Designing a minibinder against a Chondromyces STAS/SEC14 domain protein

The target is a STAS/SEC14 domain-containing protein from Chondromyces apiculatus DSM 436. Its site is a mostly helical surface, where exposed phenylalanines lie near acidic side chains. All structures and outcomes described here are computed predictions that no experiment has verified.

Target sequence: MREIYRSDYNVIAVDDERRLVRRTRTALPYPSFAEIGDIMEEMMRALGTLDRARHVQLADVRLGPPRNDAAFEQFIAPFTQQLYRGFRRCAILVKTHAGRLQFTRILNHGGYEHVQVHLDEVTAMAWLLSPSIPPRPPR

Starting binder, 66 residues: MTKEEEEILAGAVKGFSEIAEENPDDPKKALKEIAKLKEELSKKFPEMAKILGKFALRYFRFYFLN

Predicted starting complex, target first:
Amino acid sequence: MREIYRSDYNVIAVDDERRLVRRTRTALPYPSFAEIGDIMEEMMRALGTLDRARHVQLADVRLGPPRNDAAFEQFIAPFTQQLYRGFRRCAILVKTHAGRLQFTRILNHGGYEHVQVHLDEVTAMAWLLSPSIPPRPPR
Amino acid sequence: MTKEEEEILAGAVKGFSEIAEENPDDPKKALKEIAKLKEELSKKFPEMAKILGKFALRYFRFYFLN
Repeated sequence: MREIYRSDYNVIAVDDERRLVRRTRTALPYPSFAEIGDIMEEMMRALGTLDRARHVQLADVRLGPPRNDAAFEQFIAPFTQQLYRGFRRCAILVKTHAGRLQFTRILNHGGYEHVQVHLDEVTAMAWLLSPSIPPRPPR
Repeated sequence: MTKEEEEILAGAVKGFSEIAEENPDDPKKALKEIAKLKEELSKKFPEMAKILGKFALRYFRFYFLN
């Protein structure tokens, strides 16, 4: 895999043969909201080097510390949506059922048929790489 | 940043994203409405005007550029 981005918070790598983007969240808690905005801009710039429409994304966020305060969820939701927009398919790999409910809530308002939340990596990868007709990406 | 400031910024970001989502095919209208919300919030919270402006522009770029 070819690494395209690394910070204390996220690693992004690309498998060019499978057209697979893997985004791995580290265990480091996010800093201030202002700094989170900067982190997201860095990742968006790195992803801007890719034709998202030709790629699938596995977002492995299992190590991310849980954080469920209302201000944070409201703040992070639009950033989270922008990380998945335009990919052919996205699978979000979470550690717990509570994490699955949180990501479902964050994504609920956008018609994200191309995004699924999974607890199991094998199942997530099988769906991402399926030869079936993928749903249209939203916007 | 204080907890109150975090709540204000989170509310602003929600507002910016909602405006963008309501106007997916009209970036000029979306920018105008985002700028209006940013100016209204900056008037209420003058100490946050710089960060509100930064996030307003950032969210417009996320939705309509690249």

The binder initially faces the site with helices 1 and 3. Helix 1 runs past target Phe33, Gln74, Phe75 and Pro78, while helix 3 covers target Ala34, Gly37 and Phe79 and forms salt bridges with Asp38 and Glu41. All mutations are in the binder. Each variant is built on and compared with the current lead, which at first is the starting design.

1. Ala10→Leu/Glu21→Asp is expected to hurt badly. In helix 1, Ala10 lies against target Gln74 and Phe75, and leucine also reaches Phe33 and Ala71. Farther along, however, binder Val13 and Ser17 lose target Pro78, and Asp21 drops the glutamate's contact with target Arg139. The extra bulk may lever the helix away.

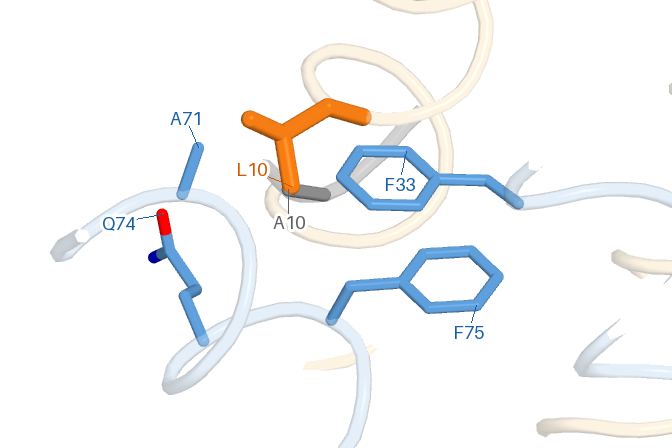
Ala10→Leu beside target Phe33, Ala71, Gln74 and Phe75, with the old side chain gray, the new one orange and target residues blue. In every panel, a dashed line is a polar contact in that particular model; some don't hold up in repeat predictions, and the text doesn't count them.

2. Val13→Tyr/Ile51→Lys is also expected to hurt greatly, and the binder can no longer be placed reliably. Val13 rests on target Phe75 and Pro78, and Ile51, in helix 3, on target Ala34. A bulky ring or a new charge could each disrupt these nonpolar contacts.

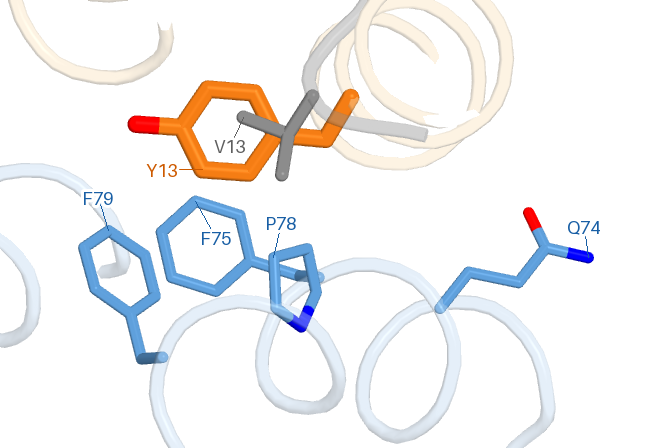
Val13→Tyr with target Gln74, Phe75, Pro78 and Phe79.

3. With Glu6→Val/Leu9→Phe, the expected harm is again large, and the binding position becomes uncertain. Early in helix 1, Glu6 touches target Phe33 and Leu9 touches target Phe75. Both replacements are hydrophobic, so matching the character of an aromatic surface seems insufficient without the right shape.

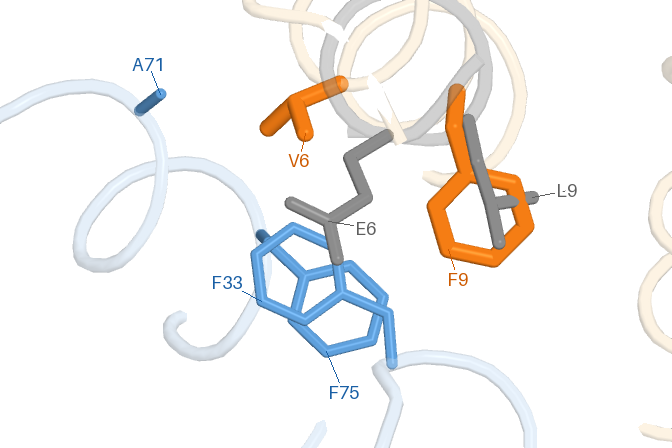
Glu6→Val/Leu9→Phe with target Phe33, Ala71 and Phe75.

4. Glu21→Lys/Phe55→Gln is expected to hurt. Phe55 projects from helix 3 onto target Ala34, Gly37, Phe75 and Phe79, whereas glutamine only grazes the two rings. A polar amide is probably a poor cover for this hydrophobic patch. Lys21 also gives up target Arg139.

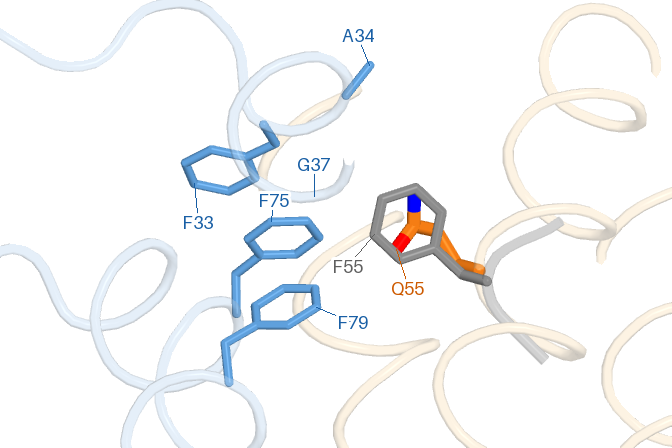
Phe55→Gln among target Phe33, Ala34, Gly37, Phe75 and Phe79.

5. Glu21→Lys/Phe55→Glu is expected to hurt severely. Lys21 now hydrogen-bonds to the backbone of target His109, but Glu55 retains only target Phe75, and binder Ile51 leaves target Ala34. This variant differs from the previous one only at position 55, suggesting that the patch tolerates a negative charge even less than an amide.

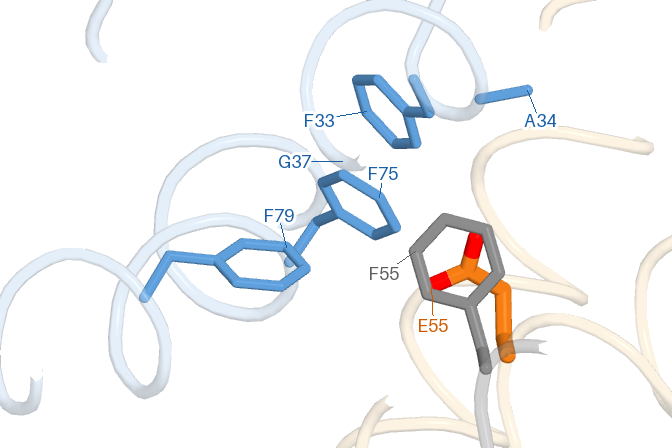
Phe55→Glu among target Phe33, Ala34, Gly37, Phe75 and Phe79.

6. For Glu21→Leu/Phe55→Leu, the expectation is that it hurts heavily. Leu55 is nonpolar yet reaches only target Phe75, so the breadth of the ring may matter. Leu21 finds no lasting partner. Binder Phe62 and Tyr63 lose target Glu41 and Gln82 respectively, although binder Glu6 gains a salt bridge to target Arg67.

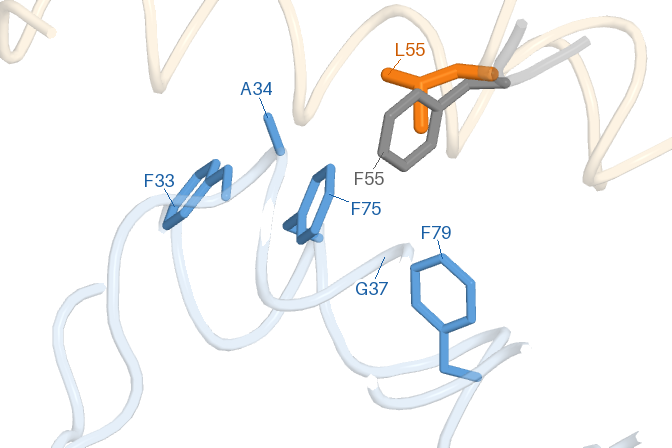
Phe55→Leu among target Phe33, Ala34, Gly37, Phe75 and Phe79.

7. Glu39→Asp/Phe62→Leu is expected to help and becomes the current lead. Position 39, in helix 2, stays clear of the target. Near the end of helix 3, Leu62 keeps target Phe79 and Gln82 but trades Met40, Glu41 and Met44 for Pro78. Binder Tyr59 gains a hydrogen bond to the backbone of target Phe75, while binder Ala10 moves toward target Phe33. The smaller leucine may let the helices settle differently, though its effect is not isolated.

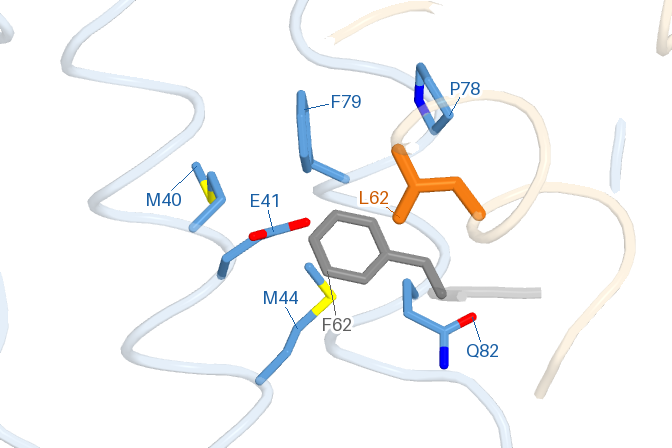
Phe62→Leu with target Met40, Glu41, Met44, Pro78, Phe79 and Gln82.

8. Glu6→Phe/Arg58→Tyr is expected to hurt greatly, leaving no dependable model of the complex. In the current lead, Glu6 hydrogen-bonds to the backbone of target Phe33. Arg58, in helix 3, lies across target Gly37 and Phe79 and pairs with Asp38 and Glu41. Rigid rings may fit poorly where these flexible chains sit.

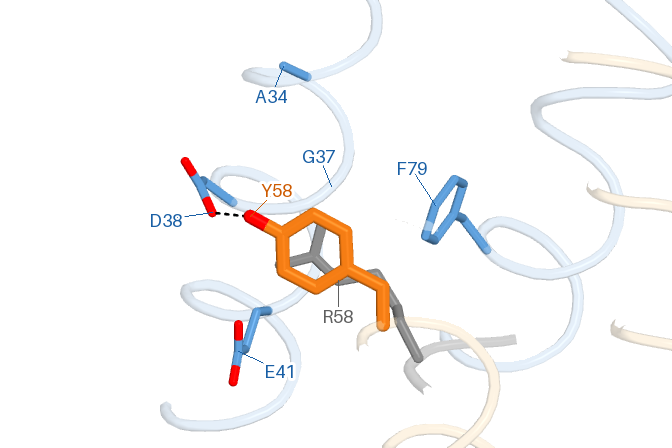
Arg58→Tyr with target Ala34, Gly37, Asp38, Glu41 and Phe79.

9. Glu21→Pro/Leu62→Glu should hurt considerably. Glu62 touches target Met44 but abandons the leucine's contacts with Pro78, Phe79 and Gln82, and its charge is probably unwelcome near target Glu41. Position 21 is off the interface before and after, but proline could disturb helix 1.

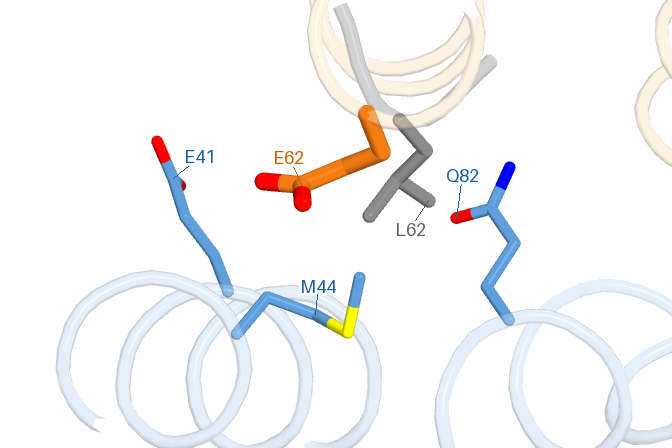
Leu62→Glu with target Glu41, Met44 and Gln82, the old binder laid onto the new pose.

10. Substantial harm is expected from Glu6→Pro/Tyr63→Trp. Proline still touches target Phe33 but cannot make the glutamate's hydrogen bond to its backbone, and it loses target Ser32. At the end of helix 3, Trp63 meets target Gln82 and Arg85 in place of Pro78, which binder Leu62 also loses. Either mutation could be responsible.

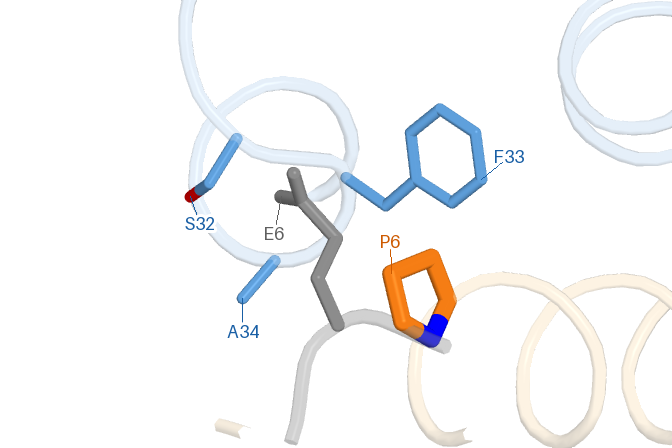
Glu6→Pro with target Ser32, Phe33 and Ala34.

11. Phe55→Leu/Arg58→Asn is expected to hurt badly, and the binder's placement becomes unreliable. These side chains, a helical turn apart, together cover target Ala34, Gly37, Phe75 and Phe79. Shrinking both probably leaves too little nonpolar surface in the middle of the interface.

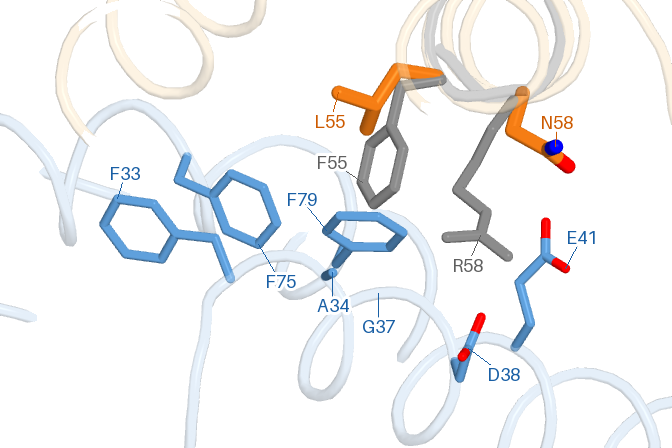
Phe55→Leu/Arg58→Asn with target Phe33, Ala34, Gly37, Asp38, Glu41, Phe75 and Phe79, the variant laid onto the earlier design's pose.

12. Val13→Leu/Glu21→Asp is expected to hurt a great deal. Leucine touches target Phe75 just as valine does, and neither acid at position 21 engages the target. Binder Ala10 swaps target Phe33 for Ala71, and binder Asn66 loses a hydrogen bond to target Arg85. These modest changes do not explain so large a setback.

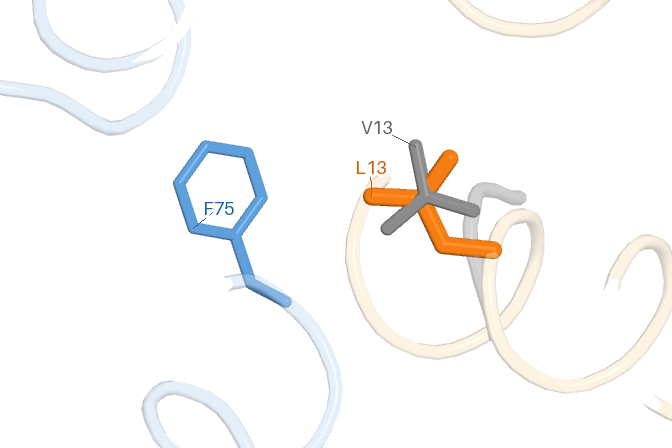
Val13→Leu beside target Phe75.

13. Lys14→Ser/Arg58→Asn is likewise expected to hurt severely. Ser14, in helix 1, preserves the contact with target Gln74. Asn58 merely brushes target Glu41, losing Gly37, Phe79 and the arginine's salt bridges. A short polar side chain seems unable to replace either the charge or the long hydrocarbon stem.

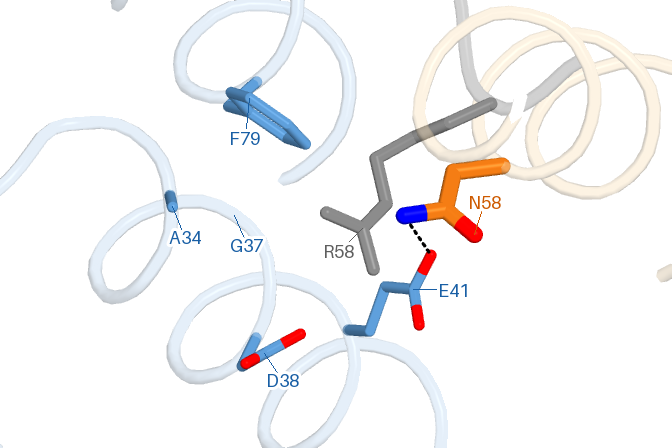
Arg58→Asn with target Ala34, Gly37, Asp38, Glu41 and Phe79.

14. Glu6→Leu/Arg58→Thr is expected to hurt heavily, and the binder shifts on the site. Leu6 touches target Phe33 and Ala71 but makes no hydrogen bond. Thr58 reaches target Glu41 and Phe79, yet leaves Gly37 uncovered and forms no salt bridges. Binder Ile51 also loses target Ala34. Threonine may be too small for this position.

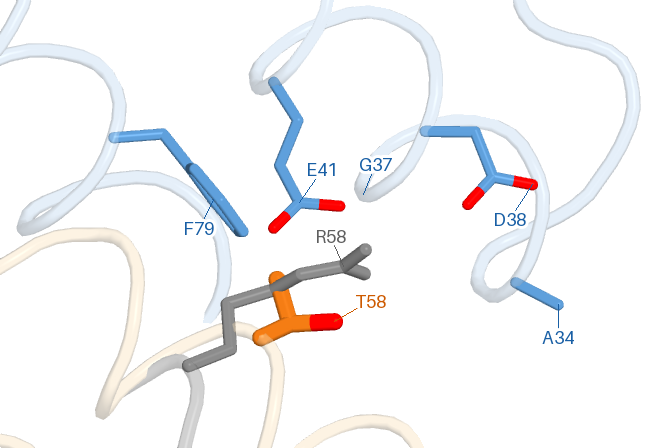
Arg58→Thr with target Ala34, Gly37, Asp38, Glu41 and Phe79.

15. Arg58→Leu/Arg61→Lys is expected to help, and it takes over as the current lead. Leu58 gives up the salt bridges but still covers target Gly37, Glu41 and Phe79. One turn along helix 3, Lys61 pairs with target Glu41, which Arg61 no longer does in the outgoing lead. The binder repositions, bringing its Leu9 onto target Phe75 and its Ala10 onto target Ala71 and Gln74. The two mutations may divide the work, with leucine supplying nonpolar cover and lysine the charge.

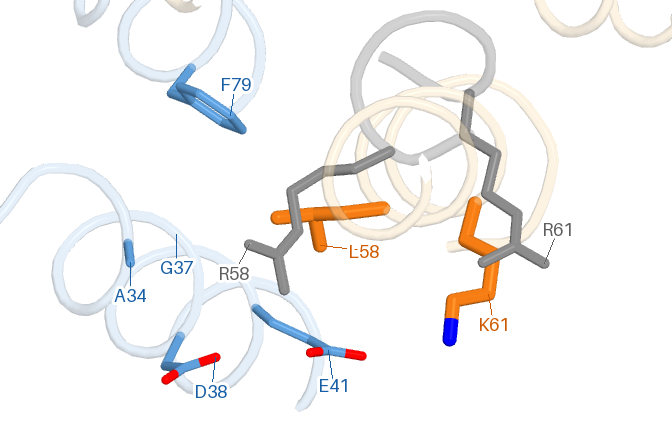
Arg58→Leu/Arg61→Lys with target Ala34, Gly37, Asp38, Glu41 and Phe79.

16. Ser17→Ala/Phe64→Met is expected to hurt greatly. Alanine keeps the serine's contact between helix 1 and target Pro78, and position 64 has no consistent target partner in either form. Binder Tyr63 loses its hold on target Arg85, including a backbone hydrogen bond. The contacts hardly account for the outcome, though Phe64 might support the binder's own fold.

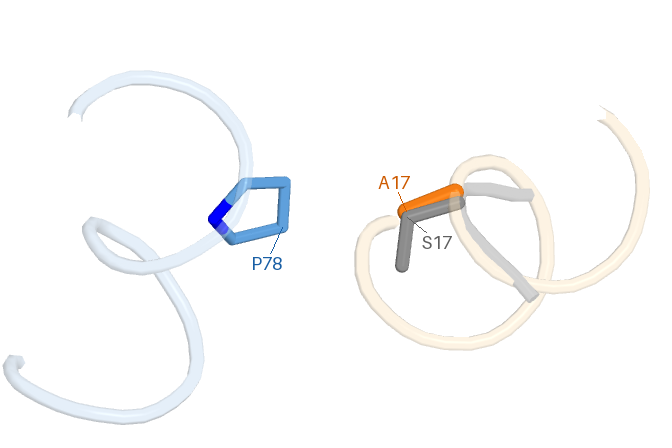
Ser17→Ala beside target Pro78.

17. Glu22→Ala/Tyr59→Ile is expected to help and is adopted as the current lead. Position 22 stays off the interface, though alanine generally favors helices. In helix 3, Tyr59 touches target Pro78 and hydrogen-bonds to Gln82, whereas Ile59 sits against Phe79. Binder Val13 loses target Phe79, and binder Tyr63 loses target Arg85. A compact hydrocarbon on that ring may outweigh the lost polar contacts, but the two mutations cannot be separated.

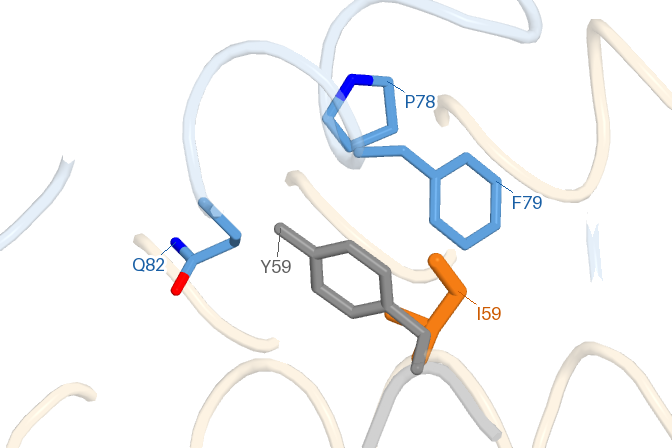
Tyr59→Ile with target Pro78, Phe79 and Gln82.

18. Leu58→Ile/Tyr63→His is expected to make little difference, so the current lead stands. Isoleucine covers target Gly37, Glu41 and Phe79 as leucine does. His63 only skims target Gln82 and loses the tyrosine's contact with Pro78. Position 58 appears to accept either aliphatic shape, and the contacts of Tyr63 may be dispensable.

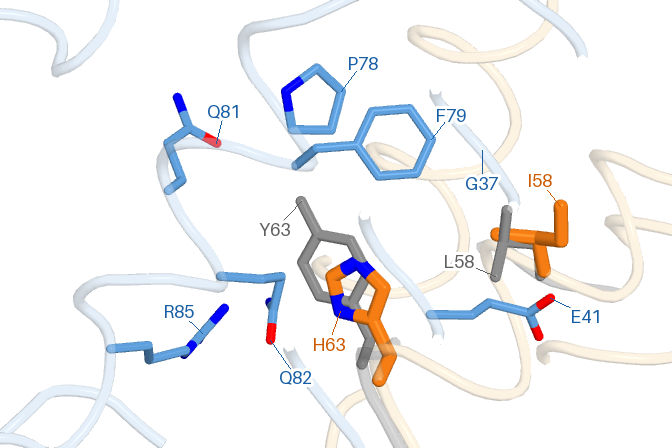
Leu58→Ile/Tyr63→His with target Gly37, Glu41, Pro78, Phe79, Gln81, Gln82 and Arg85.

19. Ala10→Asp/Glu21→Phe is expected to hurt severely, with no trustworthy placement of the binder. Ala10 nestles against target Ala71, Gln74 and Phe75, where a carboxylate would probably be costly to bury. Glu21 makes only a glancing contact with target Gln81, but exposing a phenylalanine there could also contribute.

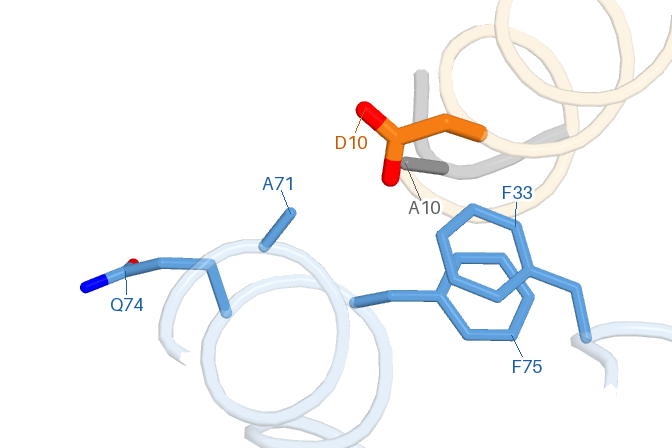
Ala10→Asp with target Phe33, Ala71, Gln74 and Phe75.

The best design overall is variant 17, which carries Glu22→Ala/Glu39→Asp/Arg58→Leu/Tyr59→Ile/Arg61→Lys/Phe62→Leu. It is predicted to be far better than the starting binder, and its interface is modelled with confidence.

Final sequence: MTKEEEEILAGAVKGFSEIAEANPDDPKKALKEIAKLKDELSKKFPEMAKILGKFALLIFKLYFLN

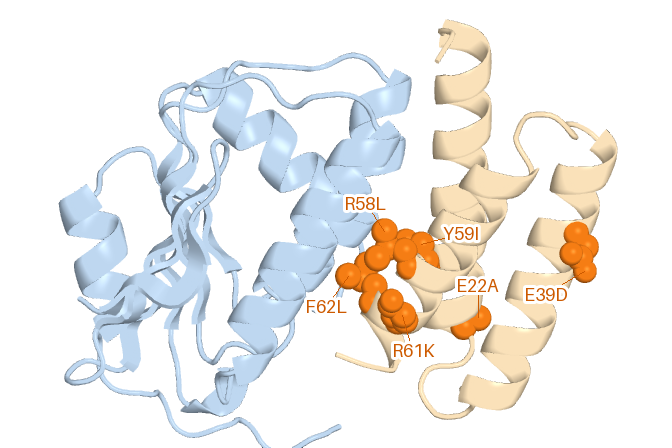
The whole final complex, with the target pale blue, the binder pale orange and side chains that differ from the start as orange spheres.

For this target, the predictions favor a hydrophobic center over its Gly37, Phe75 and Phe79. Binder helix 3 supplies this with phenylalanine at 55, leucine or isoleucine at 58, isoleucine at 59 and leucine at 62, while Ile51 covers target Ala34. Positive charge is favored alongside, where binder Lys54 and Lys61 pair with target Asp38 and Glu41. On helix 1, the favored pattern is Glu6 and Leu9 by target Phe33, followed by small side chains, Ala10, Val13 and Ser17, along target Phe75 and Pro78.

The predictions argue against acids at binder positions 10, 55 and 62, extra bulk at 10 and 13, and short polar residues or tyrosine at 58. Every variant that replaces binder Glu6, Glu21 or Phe55 also fares worse. Because all mutations come in pairs, most of these single-position preferences remain inferences.